Student: The target is a bacterial winged helix DNA-binding domain-containing protein, possibly just one domain of it: MVVNLFQNFNKAFESKVRLGIMSILMVNDNVDFSTLKDLLQVTDGNLASHSKALEELNYIKISKQFIGKKPNTTYEATEIGKKAFADHLNSLELLLKSNK

The starting binder is a nanobody, numbered sequentially along its chain: EVQLVESGGGLVQPGGSLRLSCAASGRITSDDLMAWYRQAPGKGRELVAGIGALGGTQYADSVKGRFTISRDNAKNTLYLQMNSLRPEDTAVYYCAAVIDADDDDEDSDGGFTLYWGQGTLVTVSS

Backbone model:
């Protein structure tokens, strides 16, 4: 029997930044740009490009609005993104178990 | 480069209407948040109306029900329809575009760069 150690690996989560974004959004319903950037300790452009990649996969929703007179960007995981992240975690658990 | 050019300002009587236009050029798309701001003499700039990628709009309480923001993506143009104008609406009106930071940007306030037009004067007086 041949075990595929990389079965169901999701390439979207091979980036530590995209993995971190999803990890934060799995447990927080609506996070703004500044909070997400501070938690991840990345540059503005790095956060913007990685979050755009997740949005293109429909894993997150990016909302832009005004709070008072200032622009504001917020992020939340979609149900599709939550499932994709959960499936990825399950794949990692299966990998650990198959190497015993 | 992003450029924003406002037009349509002028002198109008109380109760009148004006339609402001903002021609956008460069890499502004329907995904970008855009807005109208205004600055009355002796006051700071205030948000008048904003419009987002999903067509969601926001209005200052002072203009709600009288002003309508819209965009024509085919023409890359932002509009502000101003009805029932009052003397207190007198101000310089600015078009603004909110452009997301790119990969090479240094830290910015909130992850965007705000681009401004030169403004168009609206005077509401008899």
């Amino acid at each position: 029997m041949v075990v595929n150690l990389f079965q169901n690996f999701n390439k979207a989560f091979e980036s530590k930044v995209r993995l971190g974004i999803m990890s934060i959004l799995m447990v927080n319903d609506n996070v703004d740009f500044s909070t997400l950037k501070d938690l991840l300790q990345v540059t503005d452009g790095n956060l913007a490009s990685h979050s755009k990649a997740l949005e293109e996969l429909n894993y997150i929703k990016i909302s832009k609005q005004f709070i008072g007179k200032k622009p504001n960007t917020t992020y939340e995981a979609t149900e599709i993104g939550k499932k994709a992240f959960a499936d990825h975690l399950n794949s990692l658990e299966l990998l650990l178990k198959s190497n015993k | 480069e992003v450029q924003l050019v406002e037009s349509g300002g002028g002198l109008v009587q109380p109760g009148g209407s004006l339609r402001l236009s903002c021609a956008a050029s460069g890499r502004i798309t329907s995904d970008d948040l855009m807005a109208w701001y205004r600055q009355a003499p002796g006051k700071g700039r205030e948000l008048v109306a904003g419009i987002g990628a999903l067509g969601g709009t926001q209005y200052a309480d002072s203009v709600k029900g009288r002003f309508t923001i819209s965009r024509d993506n085919a023409k890359n143009t932002l509009y502000l329809q101003m009805n029932s104008l009052r003397p207190e609406d007198t101000a310089v009106y600015y078009c603004a575009a909110v452009i997301d930071a790119d990969d090479d940007d240094e830290d910015s306030d909130g992850g965007f760069t705000l681009y401004w037009g030169q403004g168009t004067l609206v005077t509401v007086s008899s």

What does the site look like?

Tutor: The target offers a strand surface, including K64, F66 and P71, and a helical patch around D44 and S49. Binder L33, A35, L47 and Q58 gather around target F66, while framework Y37 hydrogen-bonds to the backbone of target K69. In CDR3, D100 forms a salt bridge with target K64, and D103 and S108 reach the helical patch. None of these binders has been made or assayed; structures and outcomes alike are computed.

Student: What does V98→F + A101→P + G110→N do?

Tutor: It is predicted to boost binding and becomes the incumbent. In CDR3, F98 reaches target F66 as well as P71, and P101 extends from target D44 to G45 and A48. N110 gains a hydrogen bond to the target's P71 backbone, though binder Y37 loses its own. Fuller packing on both patches plausibly helps, but the edits share the credit.

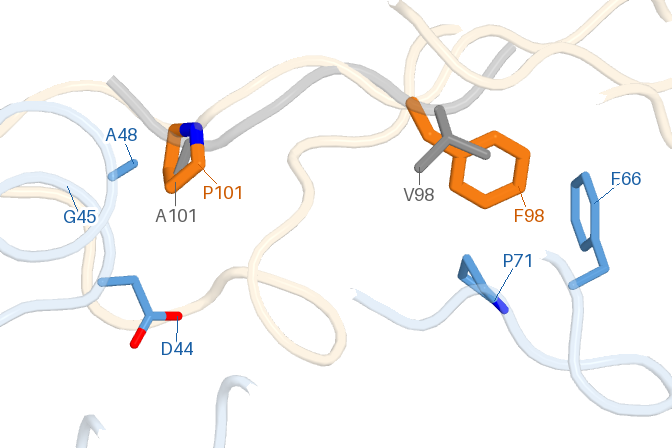
A101→P and V98→F near target D44, G45, A48, F66 and P71, with old side chains gray, new ones orange and target residues blue. Here and below, any dashes link polar atoms that lie close in one sampled model; a bond that most other predictions lack is treated as absent in the text.

Student: And I51→M + D103→E + G111→D?

Tutor: That variant comes out behind in the prediction. Binder E103 keeps the hydrogen bond to target S49 but drops backbone bonds with T43 and N46. D111 rests against target F33, while binder D109 approaches target D44, where like charges may repel.

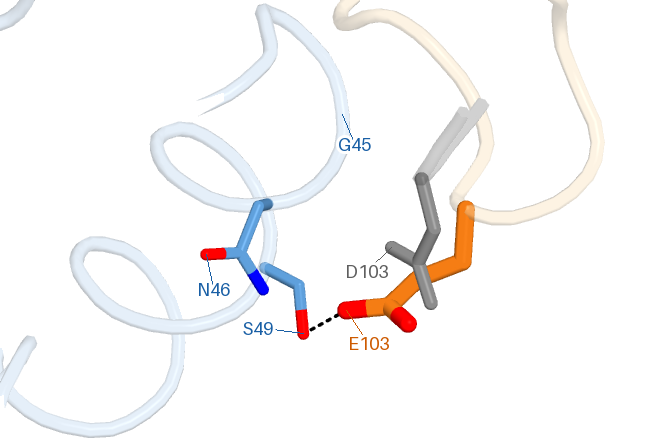
D103→E beside target G45, N46 and S49.

Student: What about Q58→N + S108→A + T113→V + L114→H?

Tutor: The modelled interface improves, making this the incumbent. N58 in CDR2 still lies against target F66. A108 gives up serine's hydrogen bond to target D44, but the binder's G111 backbone supplies one, and Y37 regains its bond to target K69. V113 and H114 make no lasting contact, so any contribution from them is unexplained.

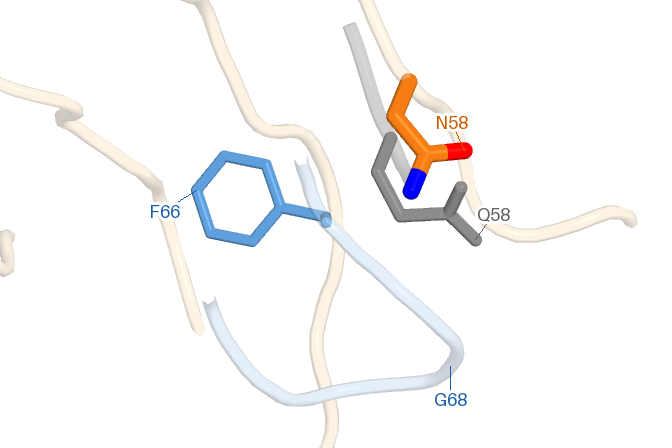
Q58→N beside target F66 and G68.

Student: How does N58→Y + D100→E + D109→E fare?

Tutor: It is predicted to bind worse. Y58 adds contact with target G68, E100 retains the salt bridge, and E109 stays peripheral. Binder Y37 loses its hydrogen bond, which may outweigh the added packing.

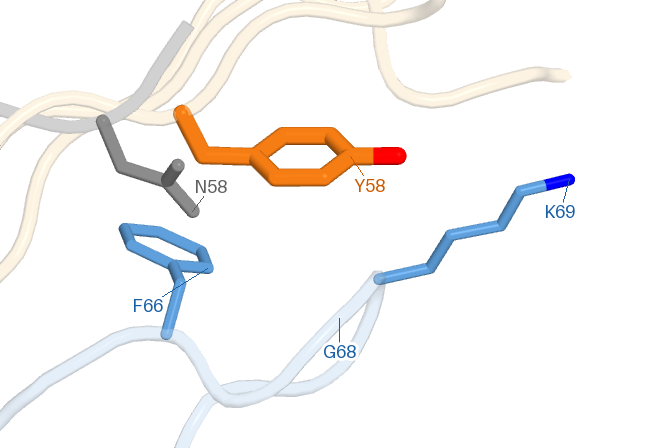
N58→Y near target F66, G68 and K69.

Student: And A35→Y + I51→Y + F112→H?

Tutor: It falls far behind in the prediction, with no reliable placement on the target. In the incumbent, A35 sits against target F66 and I51 grazes it, so two tyrosines may crowd that ring. Histidine also makes position 112 more polar where it meets target K64, P71 and N72.

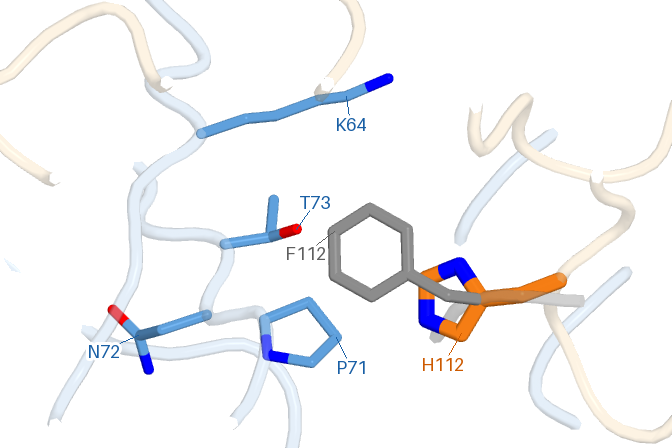
F112→H near target K64, P71 and N72.

Student: What happens with F98→Y + D102→E + G111→R?

Tutor: Predicted binding diminishes sharply, and the new contacts are uncertain. Tyrosine may push a hydroxyl into the nonpolar contact with target F66 and P71. Arginine may disturb the turn that lets binder G111 bond to target D44.

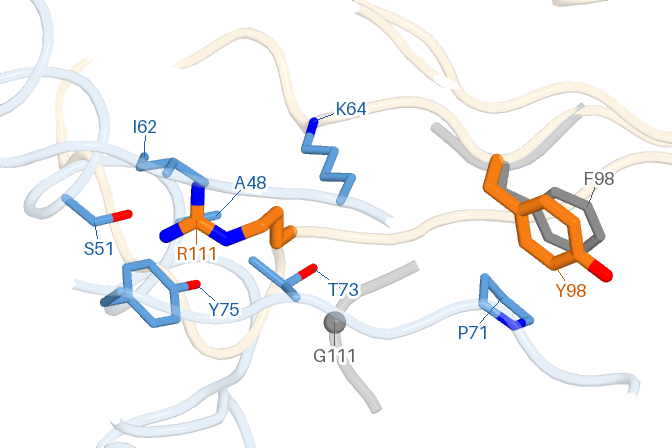
G111→R and F98→Y laid onto the incumbent's pose, near target A48, K64 and P71.

Student: And I51→M + F98→W + D100→Q?

Tutor: This is predicted to bind far worse, without a dependable pose. Neutral glutamine cannot keep the salt bridge to target K64, and tryptophan may be too large for the space by F66 and P71.

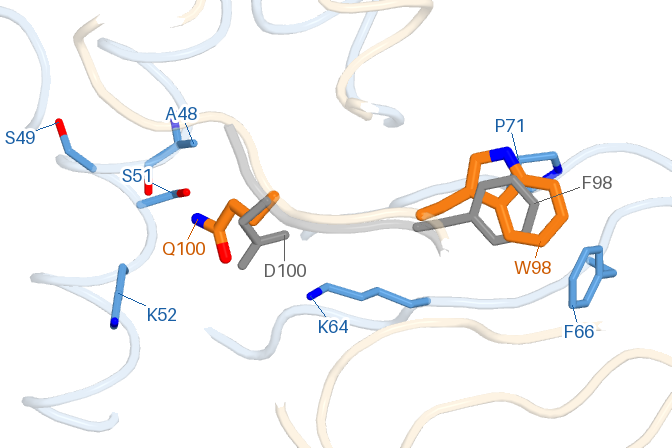
D100→Q and F98→W near target K64, F66 and P71.

Student: What of L33→A + D103→E + A108→S + N110→D?

Tutor: The modelled interface deteriorates greatly. L33 in CDR1 spans target K64, Q65, F66 and P71, whereas alanine reaches only F66. Binder G111 also loses its bond. New hydrogen bonds from E103 and S108 to target S49 and D44 apparently cannot compensate.

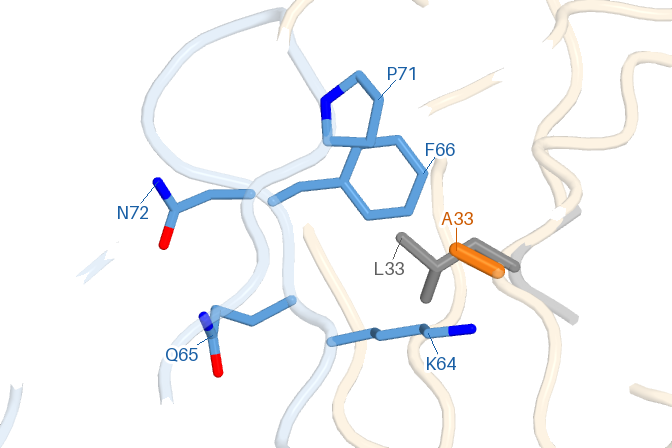
L33→A near target K64, Q65, F66 and P71.

Student: How about N58→D + N110→R + G111→T + F112→Y?

Tutor: It comes out far behind, and the prediction settles on no clear complex. Aspartate would put charge beside target F66, branched threonine may restrict the backbone facing D44, and tyrosine adds a hydroxyl near P71. Any of these could matter.

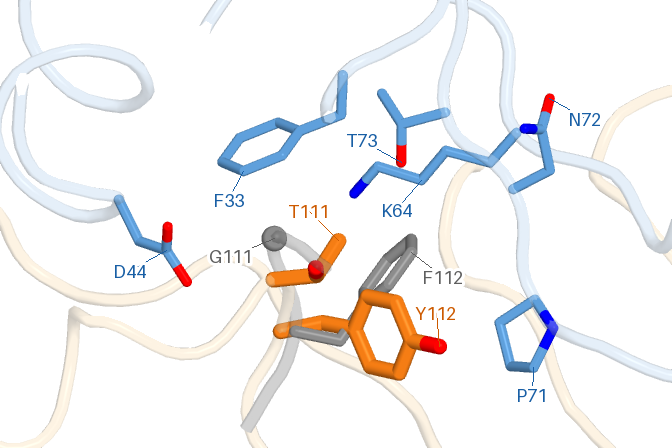
F112→Y and G111→T near target F33, D44, K64 and P71.

Student: And D100→E + D109→S + G111→M?

Tutor: It is predicted to diminish binding greatly, leaving no trustworthy pose. E100 can reach target K64, as seen earlier, and binder D109 only skims D44. Suspicion therefore falls on replacing the glycine, though that edit is not isolated.

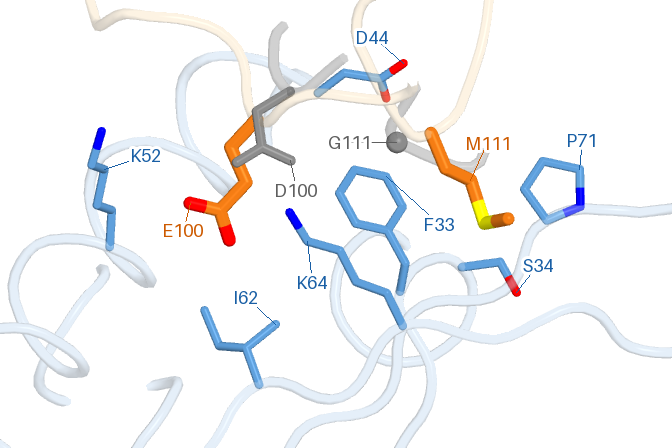
G111→M and D100→E near target F33, D44 and K64.

Student: What does L33→R + D109→N + F112→Y give?

Tutor: Much worse predicted binding, with the placement unresolved. Arginine replaces a well-packed leucine with positive charge near target K64, which could repel it. The ring facing target P71 changes too.

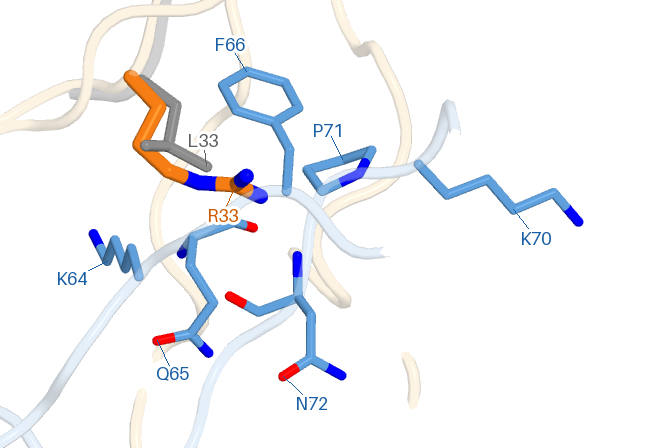
L33→R laid onto the incumbent's pose, near target K64, F66 and P71.

Student: And D109→A + G111→K + F112→G?

Tutor: This lands far behind in the prediction, with no credible docking. Glycine at 112 removes the ring covering target K64, P71 and N72, while lysine at 111 adds bulk where the loop seems to need room.

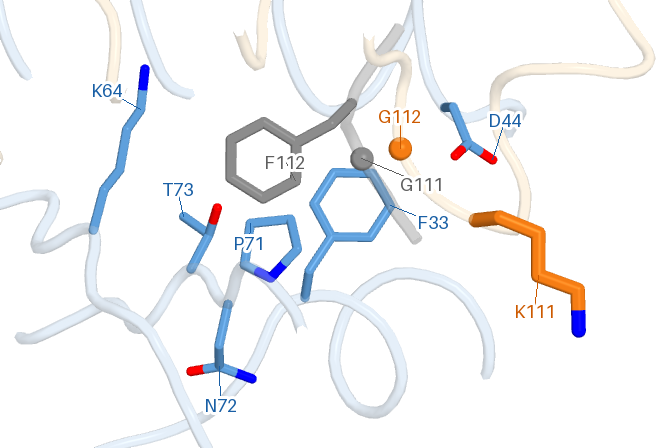
F112→G and G111→K laid onto the incumbent's pose, near target D44, K64 and P71.

Student: What about A35→W + I51→W + D103→H?

Tutor: It is predicted to bind far worse, and its contacts cannot be read reliably. Large rings may again crowd target F66. Histidine may also forfeit the hydrogen bond from binder D103 to the target's N46 backbone.

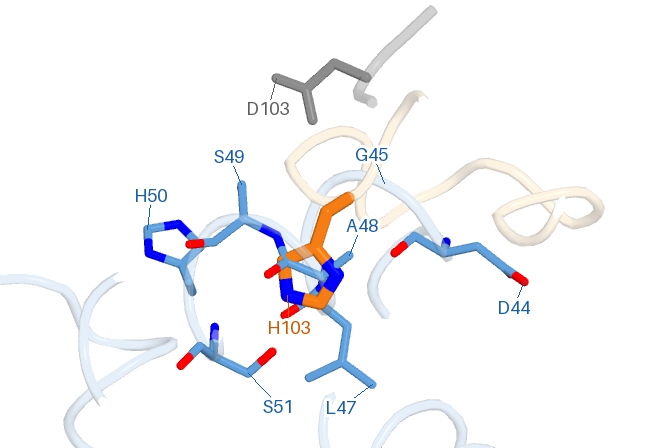
D103→H laid onto the incumbent's pose, near target G45, A48 and S49.

Student: And L33→W + F98→W + P101→Y + D109→F?

Tutor: The modelled interface deteriorates severely, with no convincing arrangement left. Binder L33 and F98 already fit against the target's strands, and P101 against its helix, so bigger aromatics probably overfill those spaces.

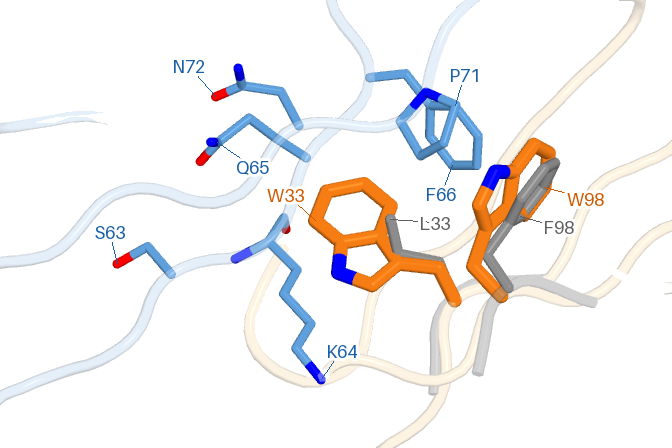
L33→W and F98→W laid onto the incumbent's pose, near target K64, F66 and P71.

Student: How does G50→R + D109→K + N110→I + G111→H do?

Tutor: Predicted binding drops steeply, and no firm pose emerges. Lysine might seem suited to acidic target D44, but the variant also rebuilds the loop that bonds to it. Arginine at 50 may not fit beside target F66.

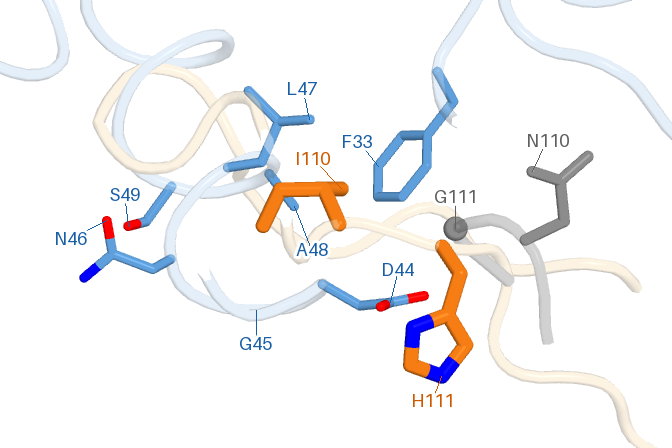
N110→I and G111→H laid onto the incumbent's pose, near target F33, D44 and G45.

Student: And A53→P + L54→G + D103→E?

Tutor: It comes out ahead in the prediction and becomes the incumbent. P53 in CDR2 meets target K64, where alanine has no steady contact, and the binder's D31 backbone bonds to that lysine. G54 stays off the target. E103 trades a bond to the target's N46 backbone for packing against N46 and S49 and a bond to S49. Since E103 also appears in two losing variants, the CDR2 edits may matter more.

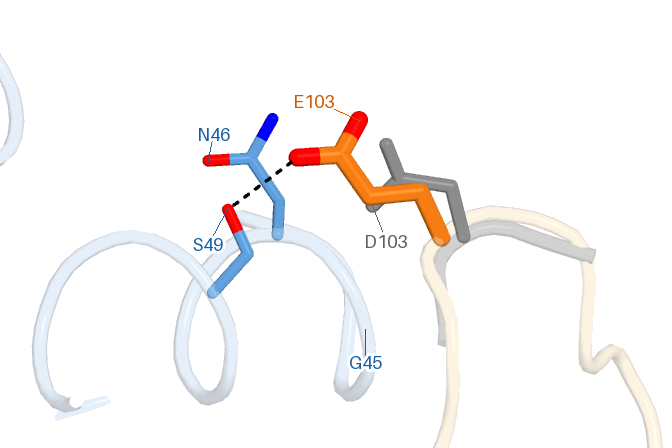
D103→E beside target G45, N46 and S49.

Student: What about G56→K + A108→S + F112→L?

Tutor: It is predicted to diminish binding. L112 keeps target P71 but loses K64 and N72, and K56 makes no lasting contact. S108 bonds to target D44 and binder N110 to S34, yet binder D31 and G111 lose their backbone bonds. Leucine seems an incomplete substitute for the ring.

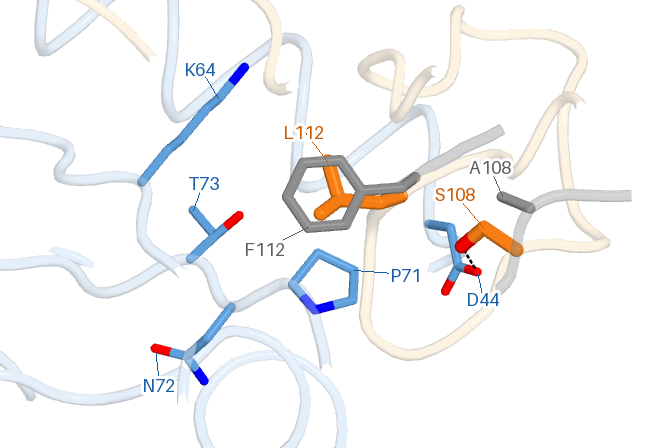
F112→L and A108→S near target D44, K64, P71 and N72.

Student: And P53→D + F98→R + D102→I?

Tutor: The modelled interface deteriorates markedly. D53 gains hydrogen bonds to the target's K64 backbone, but R98 loses target F66, and binder D31 and Y37 lose their bonds. I102 remains marginal. The new polar contacts appear a poor exchange for aromatic packing.

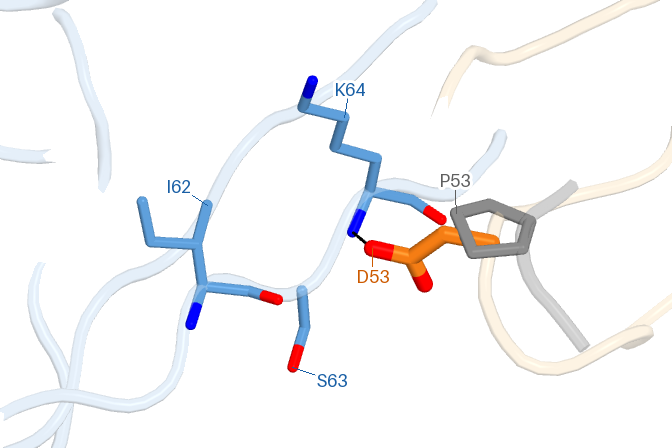
P53→D beside target I62, S63 and K64.

Student: How about D31→N + N110→D + G111→A?

Tutor: It is predicted to bind far worse. N31 preserves the backbone bond to target K64. D110 forms a salt bridge with target K70 and A111 touches target F33, but both lose their backbone bonds to D44. Even small edits here may redirect the loop.

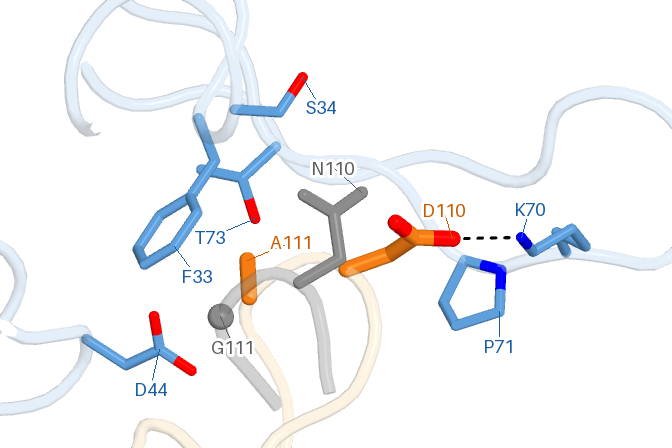
N110→D and G111→A near target F33, D44 and K70.

Student: Which design is best overall?

Tutor: The incumbent, carrying A53→P + L54→G + Q58→N + V98→F + A101→P + D103→E + S108→A + G110→N + T113→V + L114→H. It is predicted to bind far better than the start, with moderate confidence in its interface.

Its sequence is: EVQLVESGGGLVQPGGSLRLSCAASGRITSDDLMAWYRQAPGKGRELVAGIGPGGGTNYADSVKGRFTISRDNAKNTLYLQMNSLRPEDTAVYYCAAFIDPDEDDEDADNGFVHYWGQGTLVTVSS

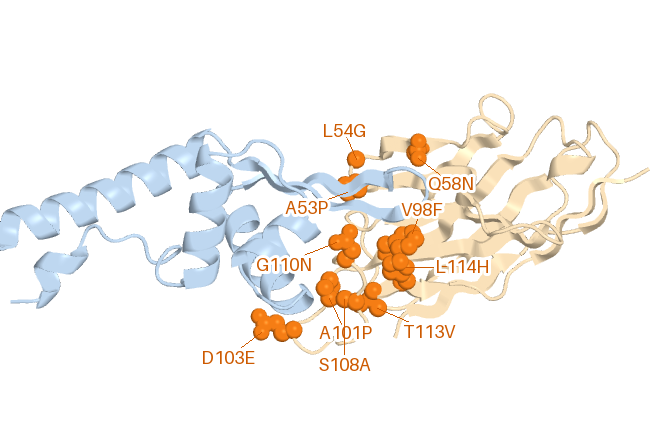
The whole final complex, with the target pale blue, the binder pale orange and side chains that differ from the start as orange spheres.

Student: So what does this target want from a binder?

Tutor: The predictions favor closely fitted nonpolar side chains over target K64, F66 and P71: leucine at binder 33, phenylalanine at 98 and 112, and a small alanine at 35. Binder D100 supplies negative charge for target K64, with P53 alongside, while framework Y37 and L47 hold target K69.

On the helical patch, they favor compact P101 and A108, an acidic hydrogen-bond acceptor at 103, and glycine at 111, whose backbone joins that of N110 in bonding to target D44.

They disfavor large rings at binder 35 and 51, tryptophan or arginine at 33 and 98, and every replacement tried for G111 or F112. Because the edits always come in groups, each of these preferences remains an inference.